# Designing a minibinder against cytochrome c

The target is cytochrome c from Cytophagales, possibly just one domain of it.

Target sequence: MKKLFLIPLIICFISCQSSQNEGKENTETTQNKEDKNATNLINDPRSPNPSSELAVLMRDMWEYADTLKNEIADSTSNNALPNYQTRFKEIHAAIPTDKHTKSPAFDAMTKVMLQKLENVYQNAAENKEQNEQVEGFNLLIKSCLQCHEQQCPGPISKISKLIIKK

Starting binder: DEEVEVIIILVERDSNGKIKVGIVQGNPEGFELSEEVINELLSLGKAFRKGDSKEDLKKKVESVLKKNYPDKEFEVFIMVLEP

Modelled complex:
Amino acid sequence: MKKLFLIPLIICFISCQSSQNEGKENTETTQNKEDKNATNLINDPRSPNPSSELAVLMRDMWEYADTLKNEIADSTSNNALPNYQTRFKEIHAAIPTDKHTKSPAFDAMTKVMLQKLENVYQNAAENKEQNEQVEGFNLLIKSCLQCHEQQCPGPISKISKLIIKK
Amino acid sequence: DEEVEVIIILVERDSNGKIKVGIVQGNPEGFELSEEVINELLSLGKAFRKGDSKEDLKKKVESVLKKNYPDKEFEVFIMVLEP
């Protein structure tokens, strides 16, 4: 009599996210082996399922960008920005969940993103006024948004929250 | 496939309205644009005004590339970054 089917109605946006199944691991089902057979999957606590290198990197990049946002938006002249450039540059080598994610368009747009990230650090090193540092940071975020609008629109709402207003 | 070259025209404006234009290639080692083509593409980007259509700029860029490299396939993107 009481058979509750709780319907997981959010299906349409898992393509750009970690695609969590939230299921249990009571499976006897065979795993799908992919052609590359690479096991570069990572146990990331931000996801219930193992994640590709690129998926982990995208989550890191959002958190690091949020840290940069908070430091730049805070007008108290504290410290040098934490330097995340090495981690962001790993985007060139990070293995995606879907091999087709890596494309010449992806490569070109990540070059733009990395250029804007470098500008953020240059502005800080040159002690630019806060308004100029905010502008440079927002250009970085807008480069992320434009890439996702063209390639993977799922995270756009979350990325947009990184924009510094005023 | 491997014959398609990605070209991004990057148009940046600062808060004063100054324009910077750049060209970003997906695989620059496999193909180099001539200096004449680069300058023509930069001129198109510098003429892009606020409110202009990105699609119109893309078509102009595609026309220049097709004229100069009729046997090569390109994928063109216009990125506009404003504060």

All structures and binding outcomes here are computed, not measured.

## Leu10 to Thr, Phe77 to Tyr, Met79 to Phe, Leu81 to Met

Q: On the binder's strands, Leu10 touches target Val112; Phe77 touches Ala105, Met109 and Gln150; and Met79 touches Val112 and Gln146. Its loop residue Leu81 meets target Lys116, Lys142 and Ser143. Which is predicted to bind more tightly, mutant or starting design?

A: The mutant, which becomes the incumbent, the best design so far. Thr10 and Tyr77 keep their predecessors' partners, Met81 loses Lys116, and Phe79 adds target Met109 and Cys147. The broad ring plausibly covers this nonpolar patch better, though no substitution is tested alone.

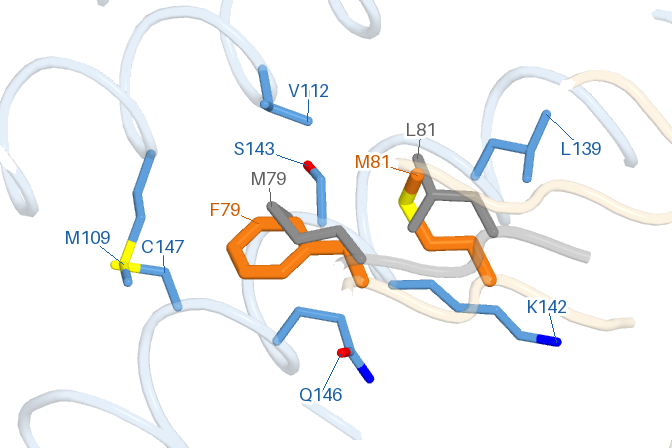
Leu81 to Met and Met79 to Phe near Met109, Val112 and Cys147, with old side chains gray, new ones orange and target residues blue. In every panel, a dashed line is a polar contact in that particular model; only those that persist from model to model count as bonds in the text.

## Pro28 to Arg, Ile78 to Leu, Glu82 to Ile

Q: Pro28 grazes target Lys111, strand residue Ile78 grazes Gln146, and Glu82 makes a backbone hydrogen bond to Lys142. Would these substitutions improve predicted binding?

A: Probably, yes, and all are carried forward. Leu78 gains a backbone hydrogen bond to target Gln150, and Phe79 reaches Ser143. Arg28 and Ile82 make no lasting contact and other hydrogen bonds disappear, so the contacts only partly explain the gain.

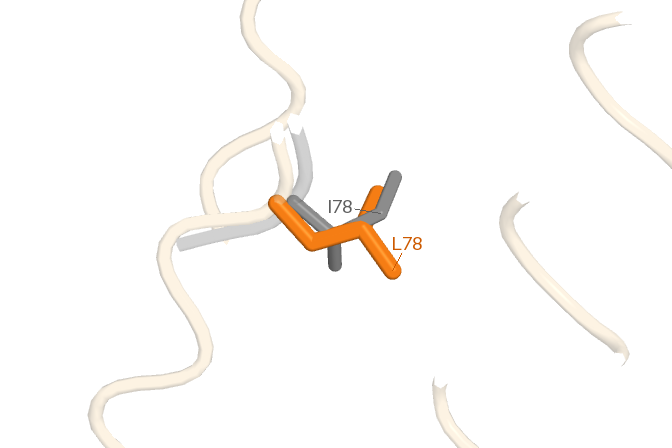
Ile78 to Leu, with no target residue close enough to draw.

## Val24 to Glu, Glu75 to Val, Phe79 to Gln, Val80 to Asn

Q: Val24 rests against target Lys111 and Val112, Glu75 brushes Ala105, Phe79 covers the Met109 patch, and Val80's backbone bonds to Gln146. What is the predicted effect?

A: Greatly reduced binding in the model, with no reliable placement on the target. Polar groups at 24 and 79 probably suit the greasy surface around Val112 poorly.

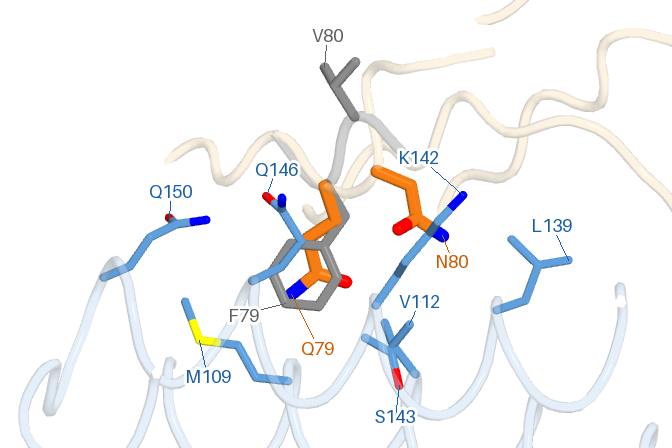
Phe79 to Gln and Val80 to Asn, overlaid on the incumbent's pose near target Met109, Val112 and Gln146.

## Asn27 to Pro, Phe79 to Leu, Met81 to Leu

Q: Loop residue Asn27 has no stable partner, Phe79 spans target Met109 to Cys147, and Met81 touches Leu139, Lys142 and Ser143. Which is predicted to bind more tightly, mutant or incumbent?

A: The incumbent, by far. Pro27 finds target Asp107, but Leu79 retains only Val112 and Gln146, and Leu81 trades Leu139 for Gln146. Leucine may be too small to replace the ring.

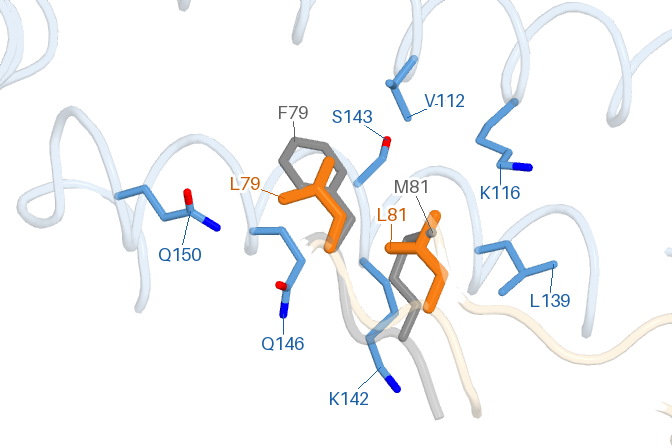
Phe79 to Leu and Met81 to Leu beside target Val112, Leu139 and Gln146.

## Glu12 to Asn, Asn27 to Thr, Tyr77 to Leu, Phe79 to Arg

Q: Glu12 forms a salt bridge with target Lys116, Asn27 lacks a partner, and Tyr77 and Phe79 share Met109. Is this mutant predicted to bind better?

A: Probably not; it looks far worse, and its position is uncertain. Removing the salt bridge and both rings, while putting charge against a nonpolar patch, offers several likely causes.

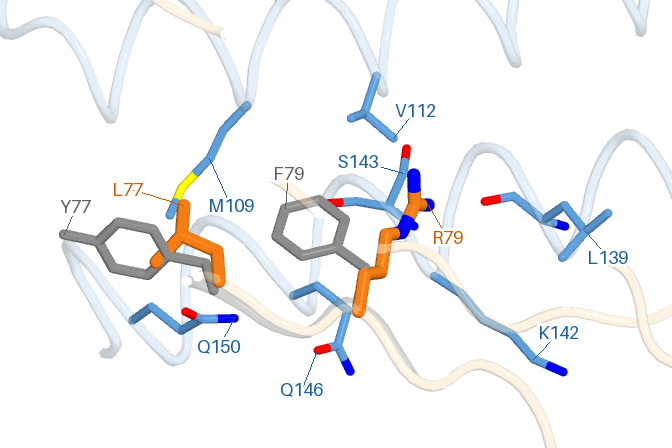
Phe79 to Arg and Tyr77 to Leu, overlaid on the incumbent's pose near target Met109 and Val112.

## Val6 to Ile, Ser15 to Asn, Tyr77 to Phe, Phe79 to Trp

Q: Val6 lies against target Pro104, Ala105 and Ala108, Ser15 skims Glu132 and Glu135, and the rings at 77 and 79 flank Met109. What is the modelled consequence?

A: Reduced predicted binding. Ile6 and Trp79 keep the same partners, Phe77 adds target Gln150, and Asn15 hydrogen-bonds to Glu132. However, Thr10 loses Val112 and Leu78 loses its bond to Gln150. Extra bulk may shift the sheet.

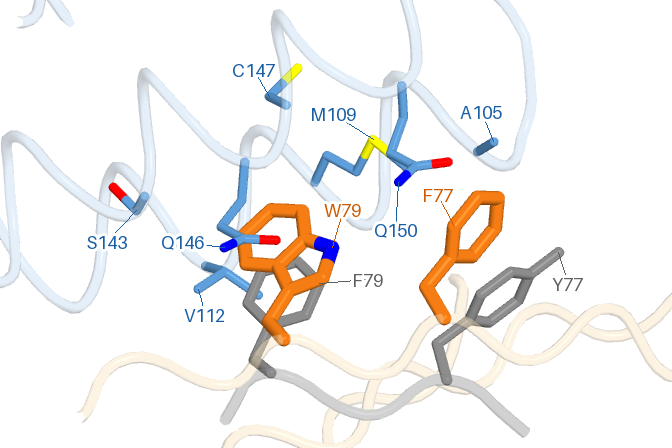
Phe79 to Trp and Tyr77 to Phe around target Ala105, Met109 and Gln150.

## Ile19 to Tyr, Val21 to Tyr, Ile82 to Pro

Q: Strand residues Ile19 and Val21 and loop residue Ile82 make no persistent target contact. Does prediction favor mutant or incumbent?

A: The incumbent, strongly; the mutant finds no convincing pose. Contacts do not explain this, but bulky tyrosines might disturb the binder's fold.

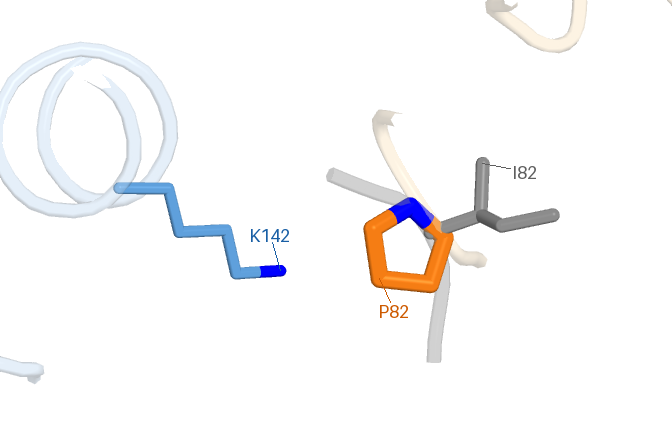
Ile82 to Pro near target Lys142.

## Gly30 to Glu, Phe79 to Leu, Met81 to Leu

Q: Gly30 sits in a loop without a target partner, while Phe79 and Met81 cover target Met109, Cys147 and Leu139. Would these substitutions help?

A: Probably not; predicted binding is much weaker. Glu30 finds no partner. Leu81 keeps Leu139 this time, but Leu79 again loses Met109, Ser143 and Cys147, pointing toward the missing ring.

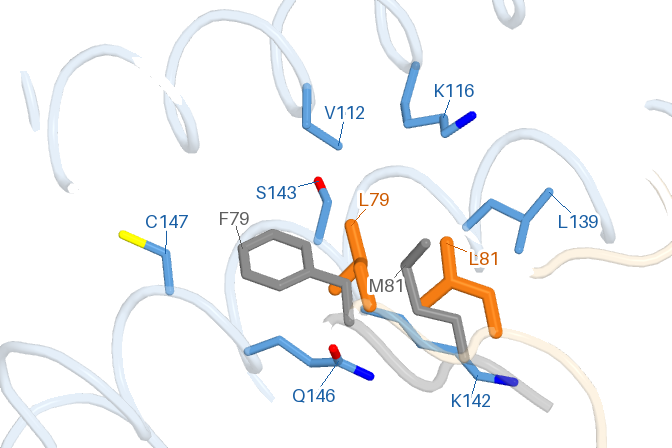
Phe79 to Leu and Met81 to Leu near target Val112, Leu139 and Cys147.

## Glu73 to His, Phe79 to Leu, Met81 to Leu

Q: Strand residue Glu73 makes no regular target contact; Phe79 and Met81 both touch target Ser143 and its neighbors. What is expected of binding?

A: A large reduction. His73 stays unengaged, and Leu79 holds only target Gln146. The leucine pair fares badly with each accompanying substitution, making it the likely cause.

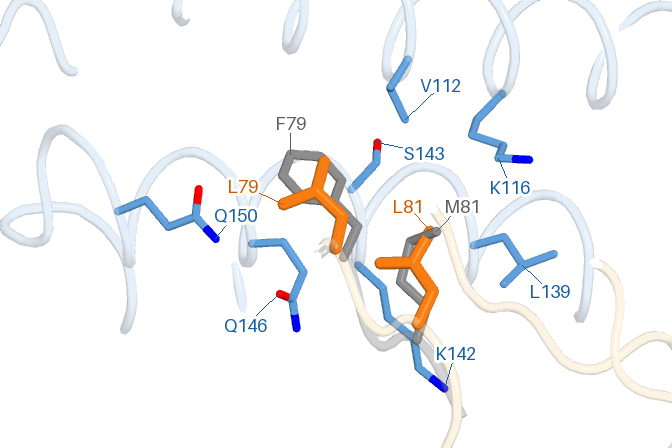
Phe79 to Leu and Met81 to Leu near target Ser143 and Gln146.

## Val11 to Lys, Gly26 to Phe, Arg28 to Asp

Q: Loop residue Gly26 lightly touches target Ala108 and Lys111; Val11 and Arg28 have no firm partners. Which is expected to bind more tightly, mutant or incumbent?

A: The incumbent, by a wide margin; the mutant has no dependable pose. A ring may not fit where glycine approaches the target, and Lys11 could unsettle the binder's strand.

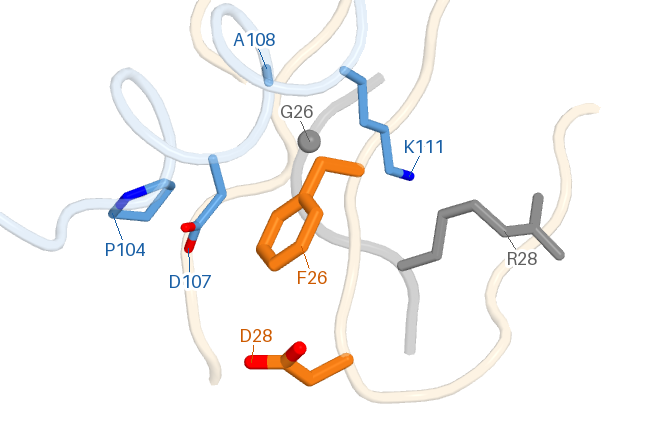
Gly26 to Phe and Arg28 to Asp near target Asp107, Ala108 and Lys111.

## Glu3 to Lys, Thr10 to Leu, Gln25 to Asn

Q: Glu3 has no target partner, Thr10 touches target Val112, and Gln25's backbone bonds to Lys111. Would this mutant be better?

A: Probably not; it is predicted to be far worse. Leu10 and Asn25 preserve those contacts and Lys3 adds none, while Phe79 loses target Ser143. So small a change hardly explains the drop.

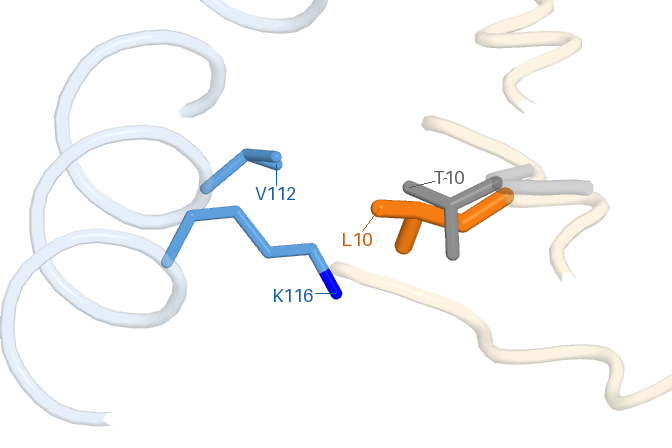
Thr10 to Leu beside target Val112 and Lys116.

## Ser15 to His, Gln25 to His, Gly26 to Asn, Tyr77 to Glu

Q: Ser15 skims target Glu132 and Glu135, Gln25 and Gly26 adjoin Lys111, and Tyr77 covers Ala105 and Met109. What is the computed consequence?

A: Sharply reduced predicted binding, without a trustworthy pose. Glu77 would put charge on a nonpolar surface, and Asn26 may crowd the target.

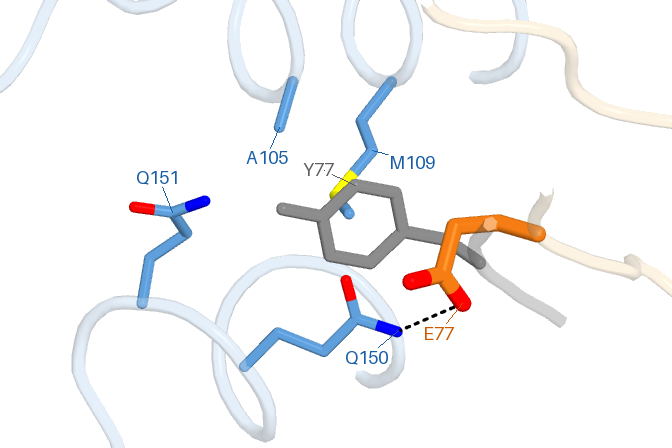
Tyr77 to Glu near target Ala105 and Met109.

## Glu12 to Asp, Val24 to Lys, Tyr77 to Leu, Leu78 to Glu

Q: Glu12 pairs with target Lys116, Val24 touches Lys111 and Val112, Tyr77 covers Ala105 and Met109, and Leu78's backbone bonds to Gln150. Is mutant or incumbent predicted to bind more tightly?

A: The incumbent, by far; the mutant cannot be placed reliably. Lys24 may repel target Lys111, and the shorter Asp12 may fall short of Lys116.

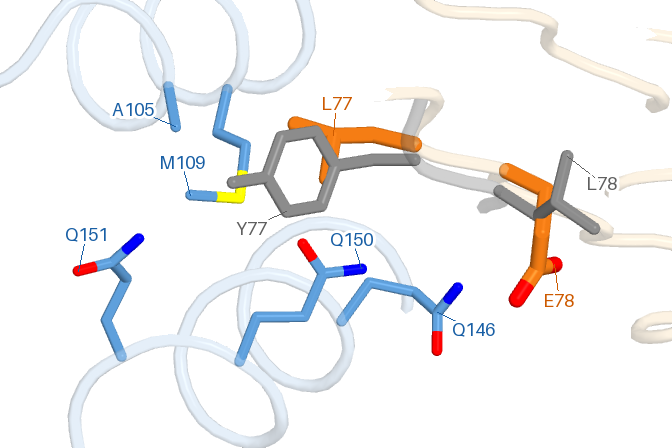
Tyr77 to Leu and Leu78 to Glu near target Met109 and Gln150.

## Ile8 to Met, Gln25 to Val, Phe79 to Gln, Met81 to Leu

Q: Ile8 and Phe79 share target Met109 and Val112, Gln25 bonds to Lys111, and Met81 reaches Leu139. Would these substitutions strengthen modelled binding?

A: Probably not; the prediction is far worse and the pose unresolved. Gln79 again accompanies a steep loss, consistent with a patch that prefers nonpolar cover.

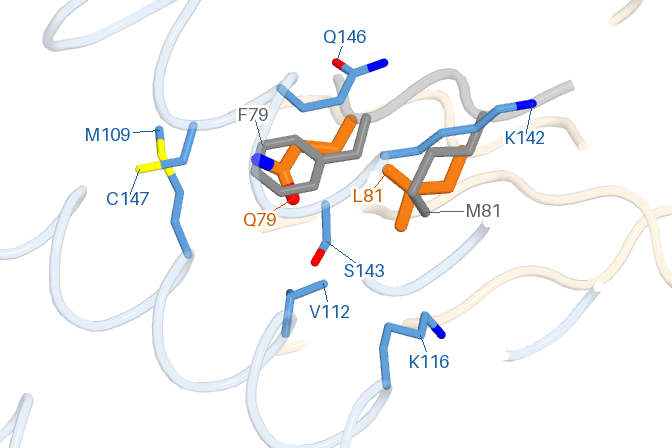
Phe79 to Gln and Met81 to Leu near target Met109, Val112 and Cys147.

## Leu78 to Ile, Phe79 to Met, Met81 to Leu

Q: These residues touch target Gln150, the Met109 patch and Leu139, respectively. What is the predicted effect of restoring their starting identities?

A: Greatly reduced computed binding. Ile78 loses the hydrogen bond to Gln150, Met79 misses Met109 and Cys147, and Leu81 misses Leu139. A regained bond from binder Lys54 to target Gln146 apparently cannot compensate.

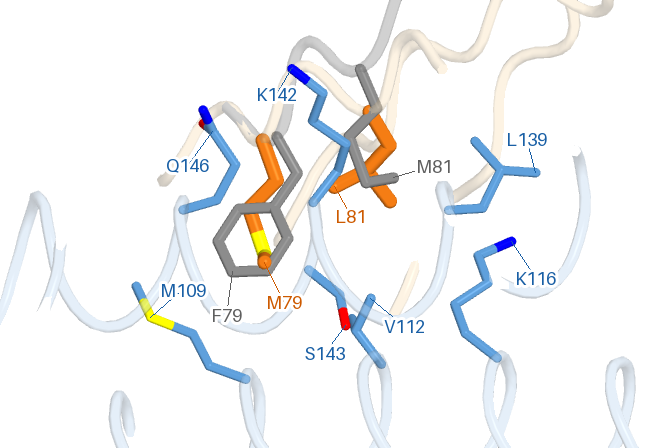
Phe79 to Met and Met81 to Leu near target Met109, Leu139 and Gln146.

## Val6 to Asp, Glu12 to His, Val80 to Glu

Q: Val6 touches target Pro104, Ala105 and Ala108, Glu12 pairs with Lys116, and Val80's backbone bonds to Gln146. Which is expected to bind more tightly, mutant or incumbent?

A: The incumbent, decisively; no credible pose emerges for the mutant. Asp6 would likely bury a charge, and His12 removes the lysine's negative partner.

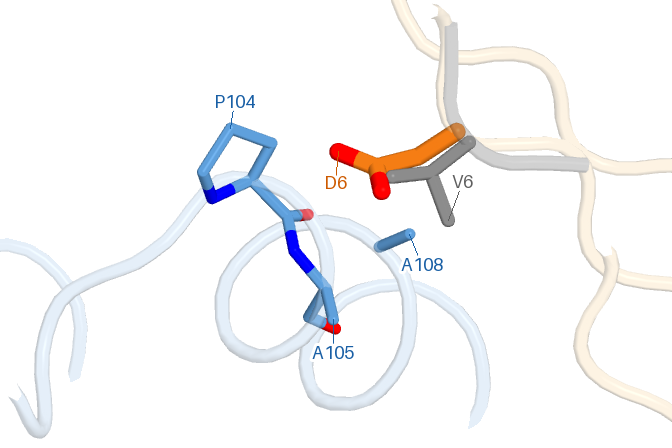
Val6 to Asp, overlaid on the incumbent's pose beside target Pro104, Ala105 and Ala108.

## Ile19 to Glu, Asn39 to Asp, Phe79 to Met, Met81 to Leu

Q: Ile19 and helix residue Asn39 lack target partners, while Phe79 and Met81 reach target Cys147 and Leu139. Would this mutant improve predicted binding?

A: Probably not; it looks far worse. Glu19 and Asp39 remain unengaged. Met79 keeps target Met109 but loses Cys147, Leu81 loses Leu139, and Val6 loses Ala108. Thinner packing seems to outweigh a new backbone bond from Ser15 to target Glu135.

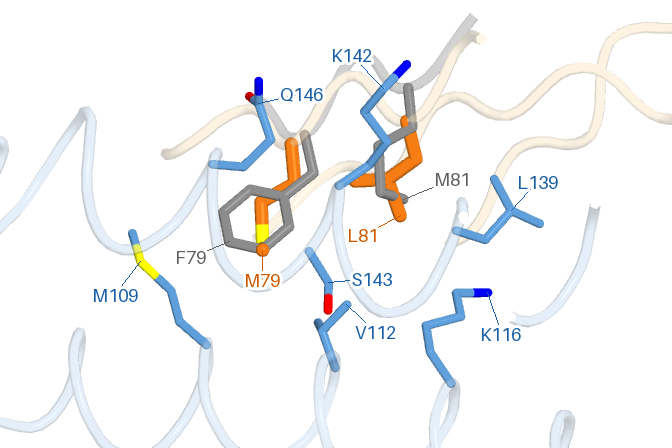
Phe79 to Met and Met81 to Leu near target Met109, Val112 and Leu139.

## The final design

The best design is the second mutant, combining Thr10, Arg28, Tyr77, Leu78, Phe79, Met81 and Ile82. It is predicted to bind far better than the starting design, with a confidently modelled interface.

Final sequence: DEEVEVIIITVERDSNGKIKVGIVQGNREGFELSEEVINELLSLGKAFRKGDSKEDLKKKVESVLKKNYPDKEFEVYLFVMIP

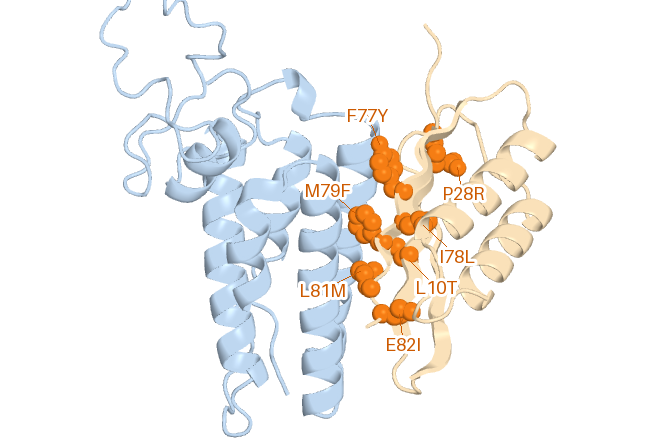
The final complex, target pale blue and binder pale orange, with side chains that differ from the start as orange spheres.

## What this target wants

The predictions favor a largely nonpolar sheet laid against the target's helices. Phenylalanine at binder position 79 spans target Met109, Val112, Ser143, Gln146 and Cys147. Every mutant replacing it fares worse, tryptophan least severely, though other substitutions always come along.

Around it, the favored design has an aromatic ring at 77 over target Ala105 and Met109, methionine at 81 reaching Leu139, and compact branched residues at 6, 8, 10 and 24 along the helix from Pro104 to Val112. Glu12 supplies a negative charge for target Lys116, while the backbones of 25, 78 and 80 hydrogen-bond to target Lys111, Gln150 and Gln146.

The predictions argue against charge at 6, 24, 77 or 79, leucine or methionine at 79 paired with leucine at 81, and side chains larger than glycine's at 26. These are lessons from combined substitutions, so each single position remains an inference.